# Substitutions in a minibinder against a flagellar hook capping protein

The target was the flagellar hook capping protein from Thermoanaerobacteraceae.

Target sequence: MNVNTNYSVLPPSNQNKVTTKSKLGKDDFLMLLVTQLKNQDPLNPVDDKEFLAQLAQFSALEQMQNLNESFNSVKAIALIGKNVYATINDGNGNYKEVFGKVDAVYRENGQYFLKVKGLDIPLDAVRAVTE

Starting binder sequence: SDIGEAALEFLREQLVQLKALVKEMRDFVEETGNEAAKRKYEKGLREIDLLKQLIDALGEYIAQIGPAKRNPRKYKEAANRLIDVLLEIIRNS

Predicted complex (target, then binder):
């Protein structure tokens, strides 16, 4: 018996599901919570504290991450052409001080980097900015 | 319950971190005058306000579903306030 339509048993791509779920999932979970709150019997409420706590925690965490990412983008772009002072780890547990003009900005693995004097400087290593 | 209190504690910790991020935004705007950064700072201020409201509304709601919670009017008021805050968070996202 070879009833083998792989569409019905294969899950969606994990990468696609995570991306779609994280953006749409928060608002969908919050609306589910709103619907549950509207429909509960005030005399006999179901104990949904765990569900409420979980949704609130996901909402706050995602909101913070989104704000932080958008600020890092604005911050990195605003530094192009500026002089920055930064302290970076040289990979051996030692620190180097770098001062120079930001020639370029790029993003890698969710982090922003500045190109300064040929070095790749993480955005969060910047300590000061001058014109 | 313990789960409800843990959630409130987590949100309070997030509020501290959000305030620190927004302070960093303010300092950057003051140093640079960057208008895009200013808009992010203003959005961050609104998010601080909404998170404060969520913490308060969730705390009041959790108090109304505990063992001493046999007042349907207070439950309904707390639930409605929590609904209003959640809807505002959705609108602001």
């Amino acid at each position: 018996m070879n009833v083998n339509t792989n569409y019905s048993v294969l899950p969606p791509s994990n990468q696609n599901k995570v991306t779609t779920k994280s953006k749409l999932g928060k608002d969908d979970f919050l609306m589910l919570l709103v619907t549950q709150l509207k429909n509960q019997d005030p005399l006999n409420p179901v104990d949904d504290k765990e569900f409420l706590a979980q949704l609130a925690q996901f909402s706050a965490l995602e909101q913070m991450q989104n704000l932080n990412e958008s600020f890092n983008s604005v911050k990195a772009i605003a530094l192009i052409g500026k002089n920055v002072y930064a302290t970076i780890n040289d990979g051996n547990g030692n620190y180097k001080e770098v001062f120079g003009k930001v020639d370029a900005v790029y993003r890698e693995n969710g982090q922003y980097f500045l190109k300064v004097k040929g070095l790749d400087i993480p955005l969060d290593a910047v300590r000061a900015v001058t014109e | 319950s313990d789960i409800g209190e843990a959630a409130l504690e987590f949100l309070r910790e997030q509020l501290v971190q959000l305030k620190a991020l927004v302070k960093e935004m303010r300092d950057f705007v003051e140093e640079t005058g960057n208008e895009a950064a200013k808009r992010k700072y203003e959005k961050g201020l609104r998010e601080i306000d909404l998170l404060k409201q969520l913490i308060d509304a969730l705390g009041e709601y959790i108090a109304q579903i505990g063992p001493a919670k046999r007042n349907p009017r207070k439950y309904k008021e707390a639930a409605n306030r929590l609904i209003d805050v959640l809807l505002e968070i959705i609108r602001n996202s």

Every structure and binding outcome here came from computation, and none was measured.

## Trial 1: K to R at position 40, L to V at position 51

Binder K40, in helix 2, lay against target S70 and V74, while L51 had no stable target contact. Predicted binding strength for this variant seemed level with the starting design, which remained the baseline. R40 kept both neighbors and added a hydrogen bond to S70, to no evident benefit. V51 stayed out of the interface.

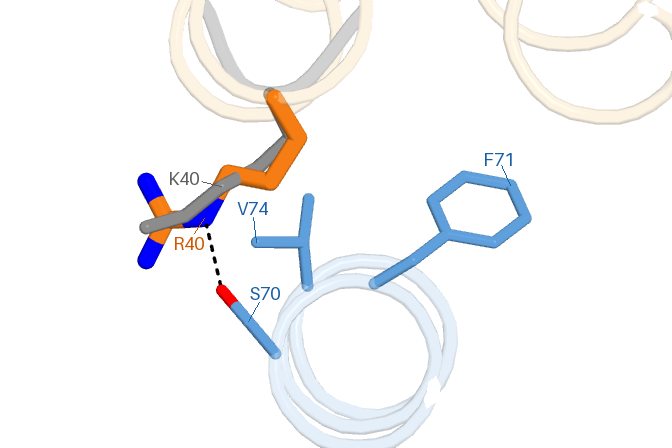
K to R at position 40 near target S70, F71 and V74, with the old side chain gray, the new one orange and target residues blue. The close-ups each come from a single predicted structure, whose polar contacts are dashed; a bond that most other predictions lack is treated as absent in the text.

## Trial 2: Q to F at position 14, K to F at position 40

Binder Q14, in helix 1, rested on target A60, and K40 on target S70 and V74. In the prediction, the double substitution looked like a wash. F14 reached target M64 as well as A60, and F40 kept the lysine's partners. Both sites apparently had room for a ring without needing one.

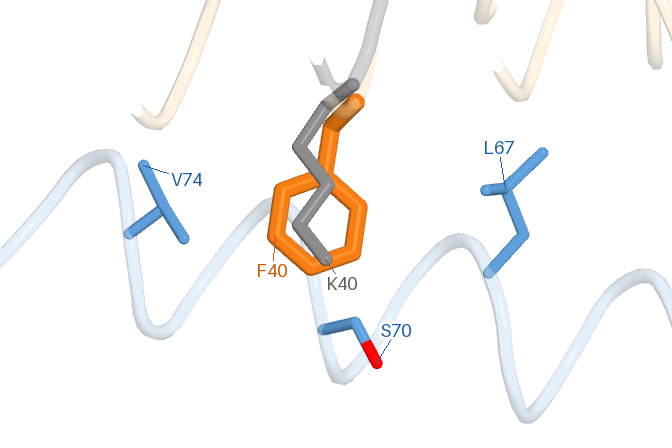
K to F at position 40, with target L67, S70 and V74.

## Trial 3: A to Y at position 6, L to I at position 18

In helix 1, binder A6 had no lasting target contact, and L18 only grazed target M64 and L67. The takeaway was that predicted binding held steady. I18 settled more firmly against both, while Y6 found no partner. Exchanging one greasy isomer for another probably changed too little to matter.

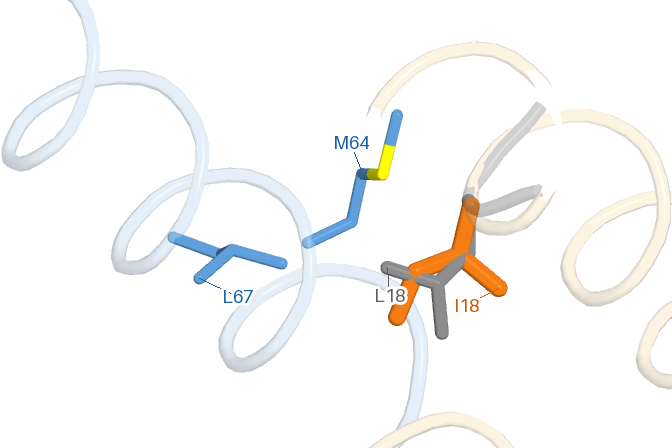
L to I at position 18, with target M64 and L67.

## Trial 4: A to L at position 37, K to I at position 69

Binder A37, in helix 2, brushed target F71 and V74, and the loop residue K69 had no regular partner. Modelled recognition of the target was intact. L37 packed against target V74, but binder F28 lost touch with target F71, so gain and loss may have cancelled. I69 stayed unengaged.

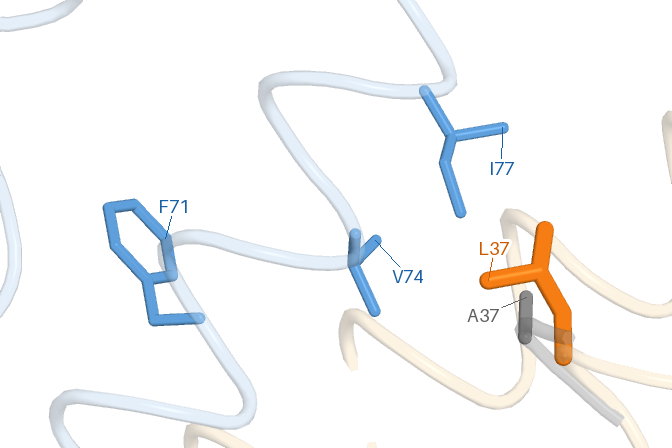
A to L at position 37, with target F71, V74 and I77.

## Trial 5: E to Q at position 47, N to R at position 71

Binder E47, in helix 2, leaned on target L67, while N71 sat in a loop without stable target contact. Computed binding strength seemed on a par with the baseline. Q47 kept L67 and hydrogen-bonded to target Q63, and R71 engaged nothing. The negative charge at position 47 appeared dispensable here.

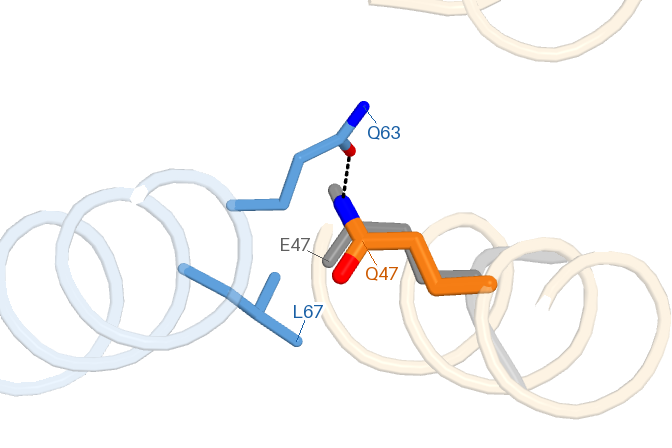
E to Q at position 47, with target Q63 and L67.

## Trial 6: F to S at position 10, L to V at position 82

Binder F10, in helix 1, skimmed target Q57, and L82, in helix 3, packed against target L37. This variant looked like an improvement in predicted binding and became the baseline.

V82 retained L37, and S10 just reached target F58. Binder I3 gained target L52 and A53, and binder A7 gained target A56, while binder L11 left A56 and binder I83 left target V34. Smaller side chains may have let helix 1 seat differently, although neither substitution was tested alone.

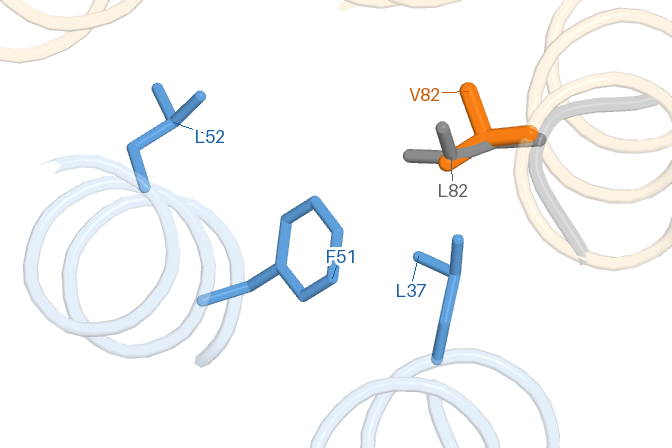
L to V at position 82, with target L37, F51 and L52.

## Trial 7: A to F at position 36, A to D at position 79

Binder A36, in helix 2, touched target V74, and A79, in helix 3, touched target L37. Predicted binding deteriorated, and both substitutions were dropped. F36 and D79 kept the same partners, so no lost contact explained it. A carboxylate beside leucine may have paid for shedding water without finding a polar partner, or the ring may have crowded position 36.

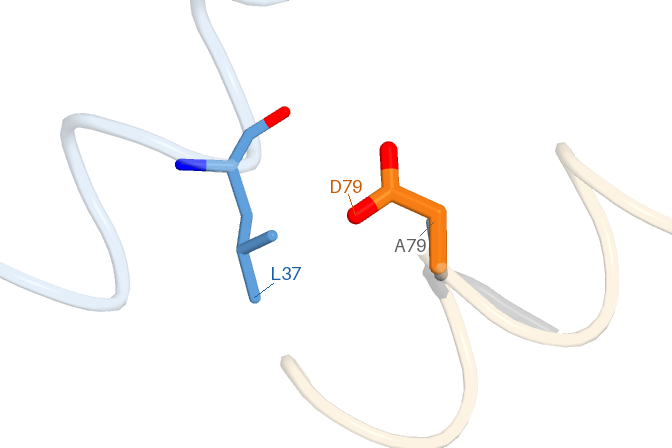
A to D at position 79, with target L37.

## Trial 8: F to A at position 28, Y to N at position 61

Binder F28, in helix 1, covered target F71, K75, A78 and L79. Binder Y61, in helix 2, packed against target L37, F51 and L52 and hydrogen-bonded to target D48. Predicted recognition of the target was far poorer, so the baseline stood.

A28 only grazed target V74 and A78, N61 scarcely reached target K49 and L52, and the binder shifted on the target. Removing large rings from two separate patches probably cost much buried surface, though the loss could not be apportioned between them.

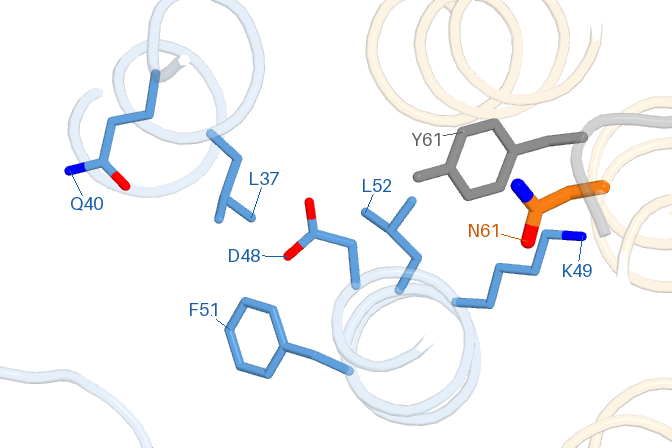
Y to N at position 61, with target L37, Q40, D48, K49, F51 and L52.

## Trial 9: E to K at position 31, E to D at position 47

Binder E31, in helix 1, had no consistent target contact, while E47 now lay against target Q63 and hydrogen-bonded to it. Expected binding strength seemed level with the baseline. The shorter D47 lost that bond and only brushed target Q63 and L67, and K31 remained free. The bond was probably worth little, since water can satisfy such polar groups too.

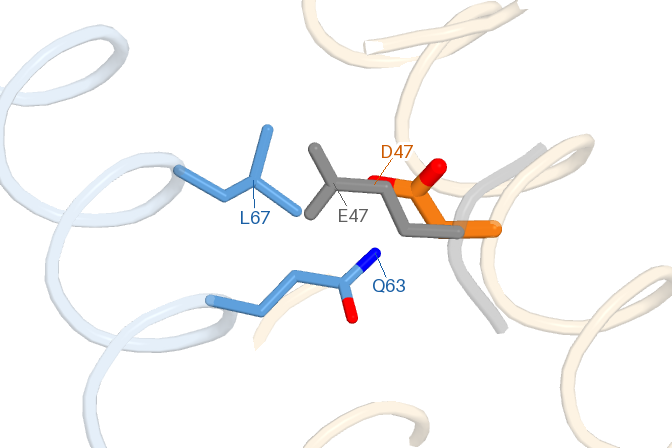
E to D at position 47, with target Q63 and L67.

## Trial 10: R to K at position 70, N to D at position 80

The binder's loop residue R70 touched target P45 and formed a salt bridge with target D48. N80, in helix 3, had no stable partner. As modelled, the pair looked like a wash. Neither K70 nor D80 held on to the target, which suggested that the salt bridge had contributed little.

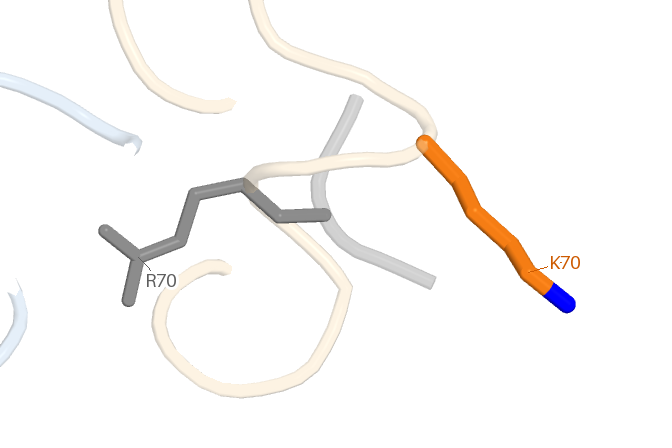
R to K at position 70, with the old binder laid onto the new pose and no target residue near enough to draw.

## Trial 11: F to L at position 28, E to Q at position 47

Binder F28 spanned target F71, K75, A78 and L79, and E47 hydrogen-bonded to target Q63. The upshot was that predicted binding weakened, and the baseline was kept.

L28 touched target V74 and K75 but not F71, and Q47 only skimmed target Q63, N66 and L67. Contacts along helix 1 also rearranged. Losing ring-to-ring packing was a plausible cause, since Q47 had been tolerated in trial 5, though on an earlier baseline.

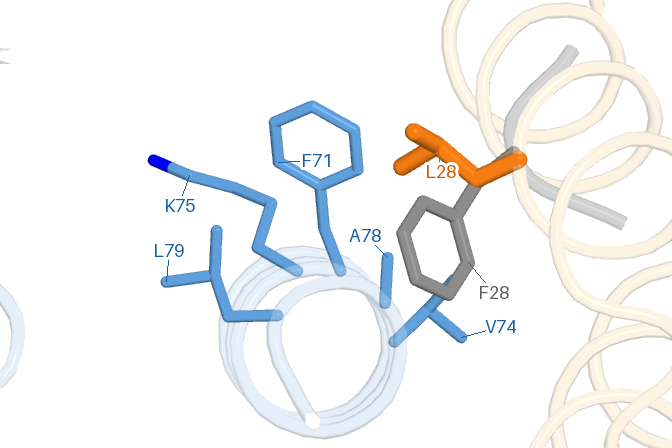
F to L at position 28, with target F71, V74, K75, A78 and L79.

## Trial 12: F to L at position 28, Y to I at position 75

Binder F28 again started on the patch around target F71. Binder Y75, in helix 3, rested on target P42 and hydrogen-bonded to target Q40 and D48. Predicted recognition of the target was intact, leaving the baseline unchanged.

L28 met target V74, K75 and A78, while I75 lost the hydrogen bonds and hardly reached P42. The binder shifted, bringing its L21 onto target F71 and its L18 onto target L67, which may have compensated. Leucine at position 28 therefore did not always carry a penalty.

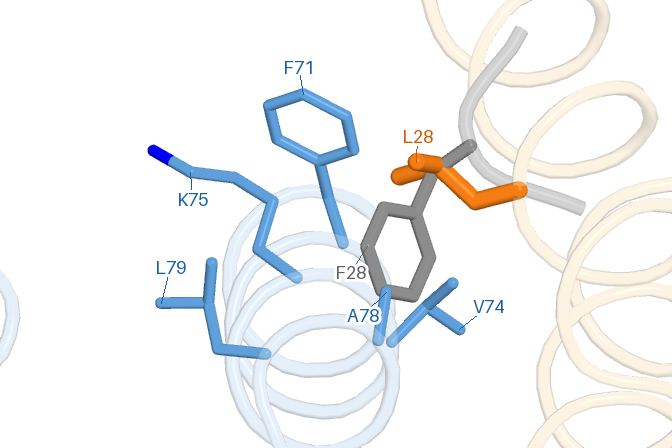
F to L at position 28, with target F71, V74, K75, A78 and L79.

## Trial 13: I to K at position 3, F to Y at position 28

Binder I3, near the start of helix 1, lay on target L52 and A53, and F28 on target F71, K75, A78 and L79. Predicted binding strength seemed higher than for the baseline, and both substitutions were carried forward.

K3 kept the isoleucine's partners, presumably through the nonpolar stem of lysine. Y28 kept F71 and K75 but gave up A78 and L79. Polar tips may have suited these sites near the ends of the helix, but the contacts did not explain the gain or show which substitution supplied it.

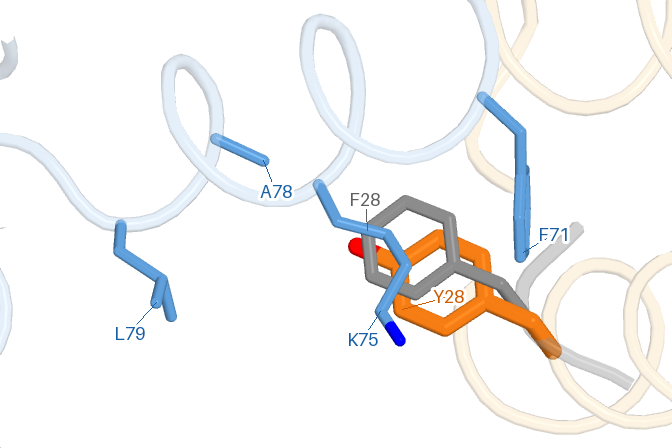
F to Y at position 28, with target F71, K75, A78 and L79.

## Trial 14: L to K at position 11, Y to M at position 28

Binder L11, in helix 1, packed against target F58, and Y28 against target F71 and K75. By prediction, this variant looked like a step backward and was set aside.

K11 touched target L55 and hydrogen-bonded to the target backbone at L55 and F58, while M28 kept the tyrosine's partners. Binder K40 lost a hydrogen bond to target S70. Placing a charge among nonpolar residues may have cost more than the new bonds returned, and flexible methionine may have replaced the ring poorly.

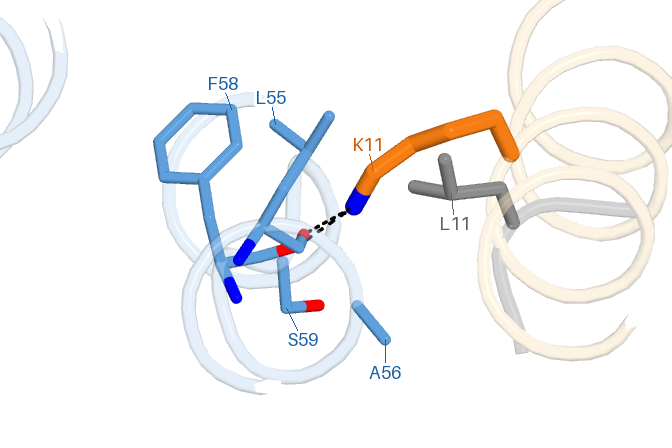
L to K at position 11, with target L55, A56, F58 and S59.

## Trial 15: A to M at position 79, S to Y at position 93

Binder A79 touched target L37, and the terminal S93 hydrogen-bonded to target K26 and D27. In short, computed binding held steady.

M79 stayed on L37, while Y93 lost those bonds and only grazed target D27 and Q63. Binder Y75 also lost its bond to target Q40. These polar links appeared expendable. The tolerance of methionine hinted that, if position 79 had contributed to the decline in trial 7, charge was a likelier cause than size.

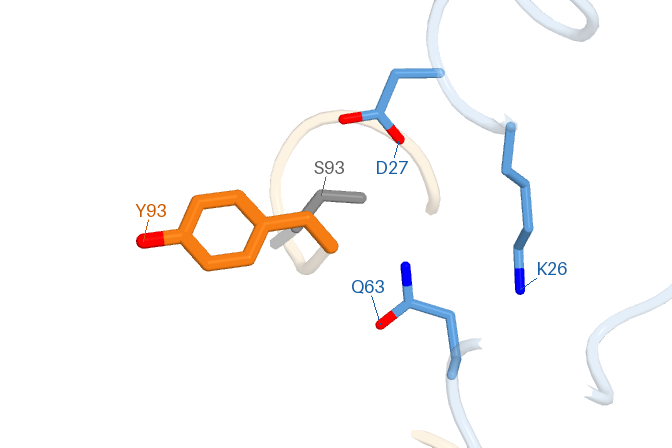
S to Y at position 93, with target K26, D27 and Q63.

## Trial 16: A to M at position 37, K to L at position 43

In helix 2, binder A37 lightly touched target F71 and V74, and K43 lay against target L67. Modelled recognition of the target was poorer, and neither substitution was kept.

M37 packed against F71 and V74, but L43 had no lasting target contact. Binder A36 and K40 both lost V74, and K40 lost its bond to target S70. Methionine may have displaced its neighbors, or leucine may have lacked the lysine's reach. Bulk alone was a doubtful explanation, given the tolerance of leucine at position 37 in trial 4.

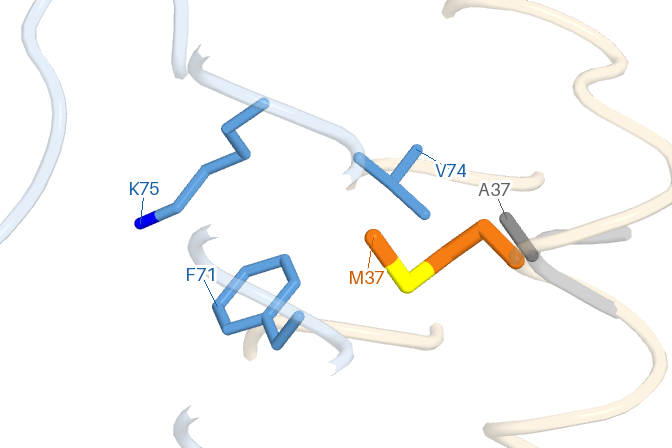
A to M at position 37, with target F71, V74 and K75 and the old binder laid onto the new pose.

## Trial 17: G to A at position 4, K to V at position 40

Binder G4, in helix 1, scarcely met target L52, while K40 touched target S70 and V74 and hydrogen-bonded to S70. Predicted binding strength seemed higher, making this variant the baseline.

A4 packed against target K49, and V40 traded the hydrogen bond and V74 for packing on target L67, S70 and F71. Binder A7, S10 and L11 gained target Q54, Q57 and A56, respectively. Alanine favors a helix more than glycine does, and compact valine may have fitted this largely nonpolar patch better than lysine, arginine or phenylalanine. Either substitution could have supplied the gain.

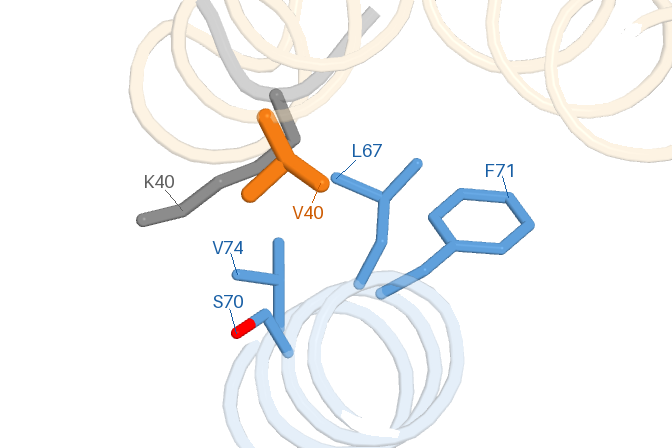
K to V at position 40, with target L67, S70, F71 and V74.

## The final design

The best design overall came from trial 17 and was predicted to bind far better than the start. It carried S10 and V82 from trial 6, K3 and Y28 from trial 13, and A4 and V40 from trial 17.

Final binder sequence: SDKAEAALESLREQLVQLKALVKEMRDYVEETGNEAAKRVYEKGLREIDLLKQLIDALGEYIAQIGPAKRNPRKYKEAANRVIDVLLEIIRNS

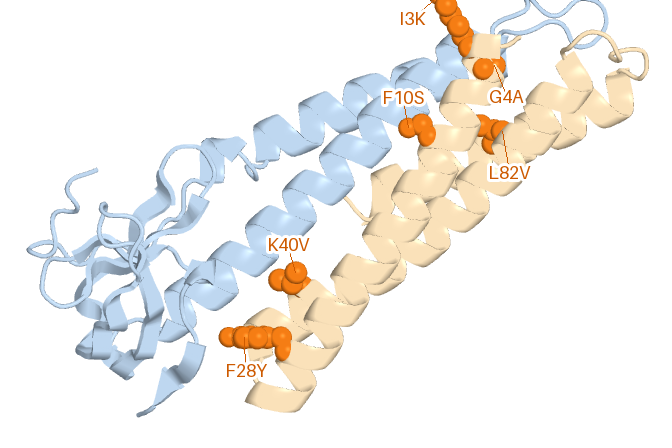
The whole final complex, with the target pale blue, the binder pale orange and side chains that differ from the start as orange spheres.

## What the predictions favored against this target

The predictions favored broad, mostly nonpolar packing from all three helices. Binder Y28, M25 and V40 gathered around target F71, and binder Y61 lay against target L37 and L52 while hydrogen-bonding to D48. Aromatic residues were the safest choice at positions 28 and 61, although leucine at 28 was tolerated once. In helix 3, binder V82, I83, L86, L87 and I90 covered the target helix bearing M31, V34 and L37, though only position 82 among them was varied.

Small side chains at binder positions 4, 10, 40 and 82 accompanied gains, as did lysine at position 3, which ended in a salt bridge with target E50. All arrived in pairs, so their individual worth remained uncertain. Positions 11 and 79 were best left nonpolar, and position 43 as a lysine reaching target L67.

The predictions argued most strongly against removing both rings at positions 28 and 61, and more tentatively against charges beside nonpolar target residues and bulk at position 36. Polar contacts from binder positions 47, 70 and 93 could be lost at little predicted cost, and an added hydrogen bond was no assurance of a better design.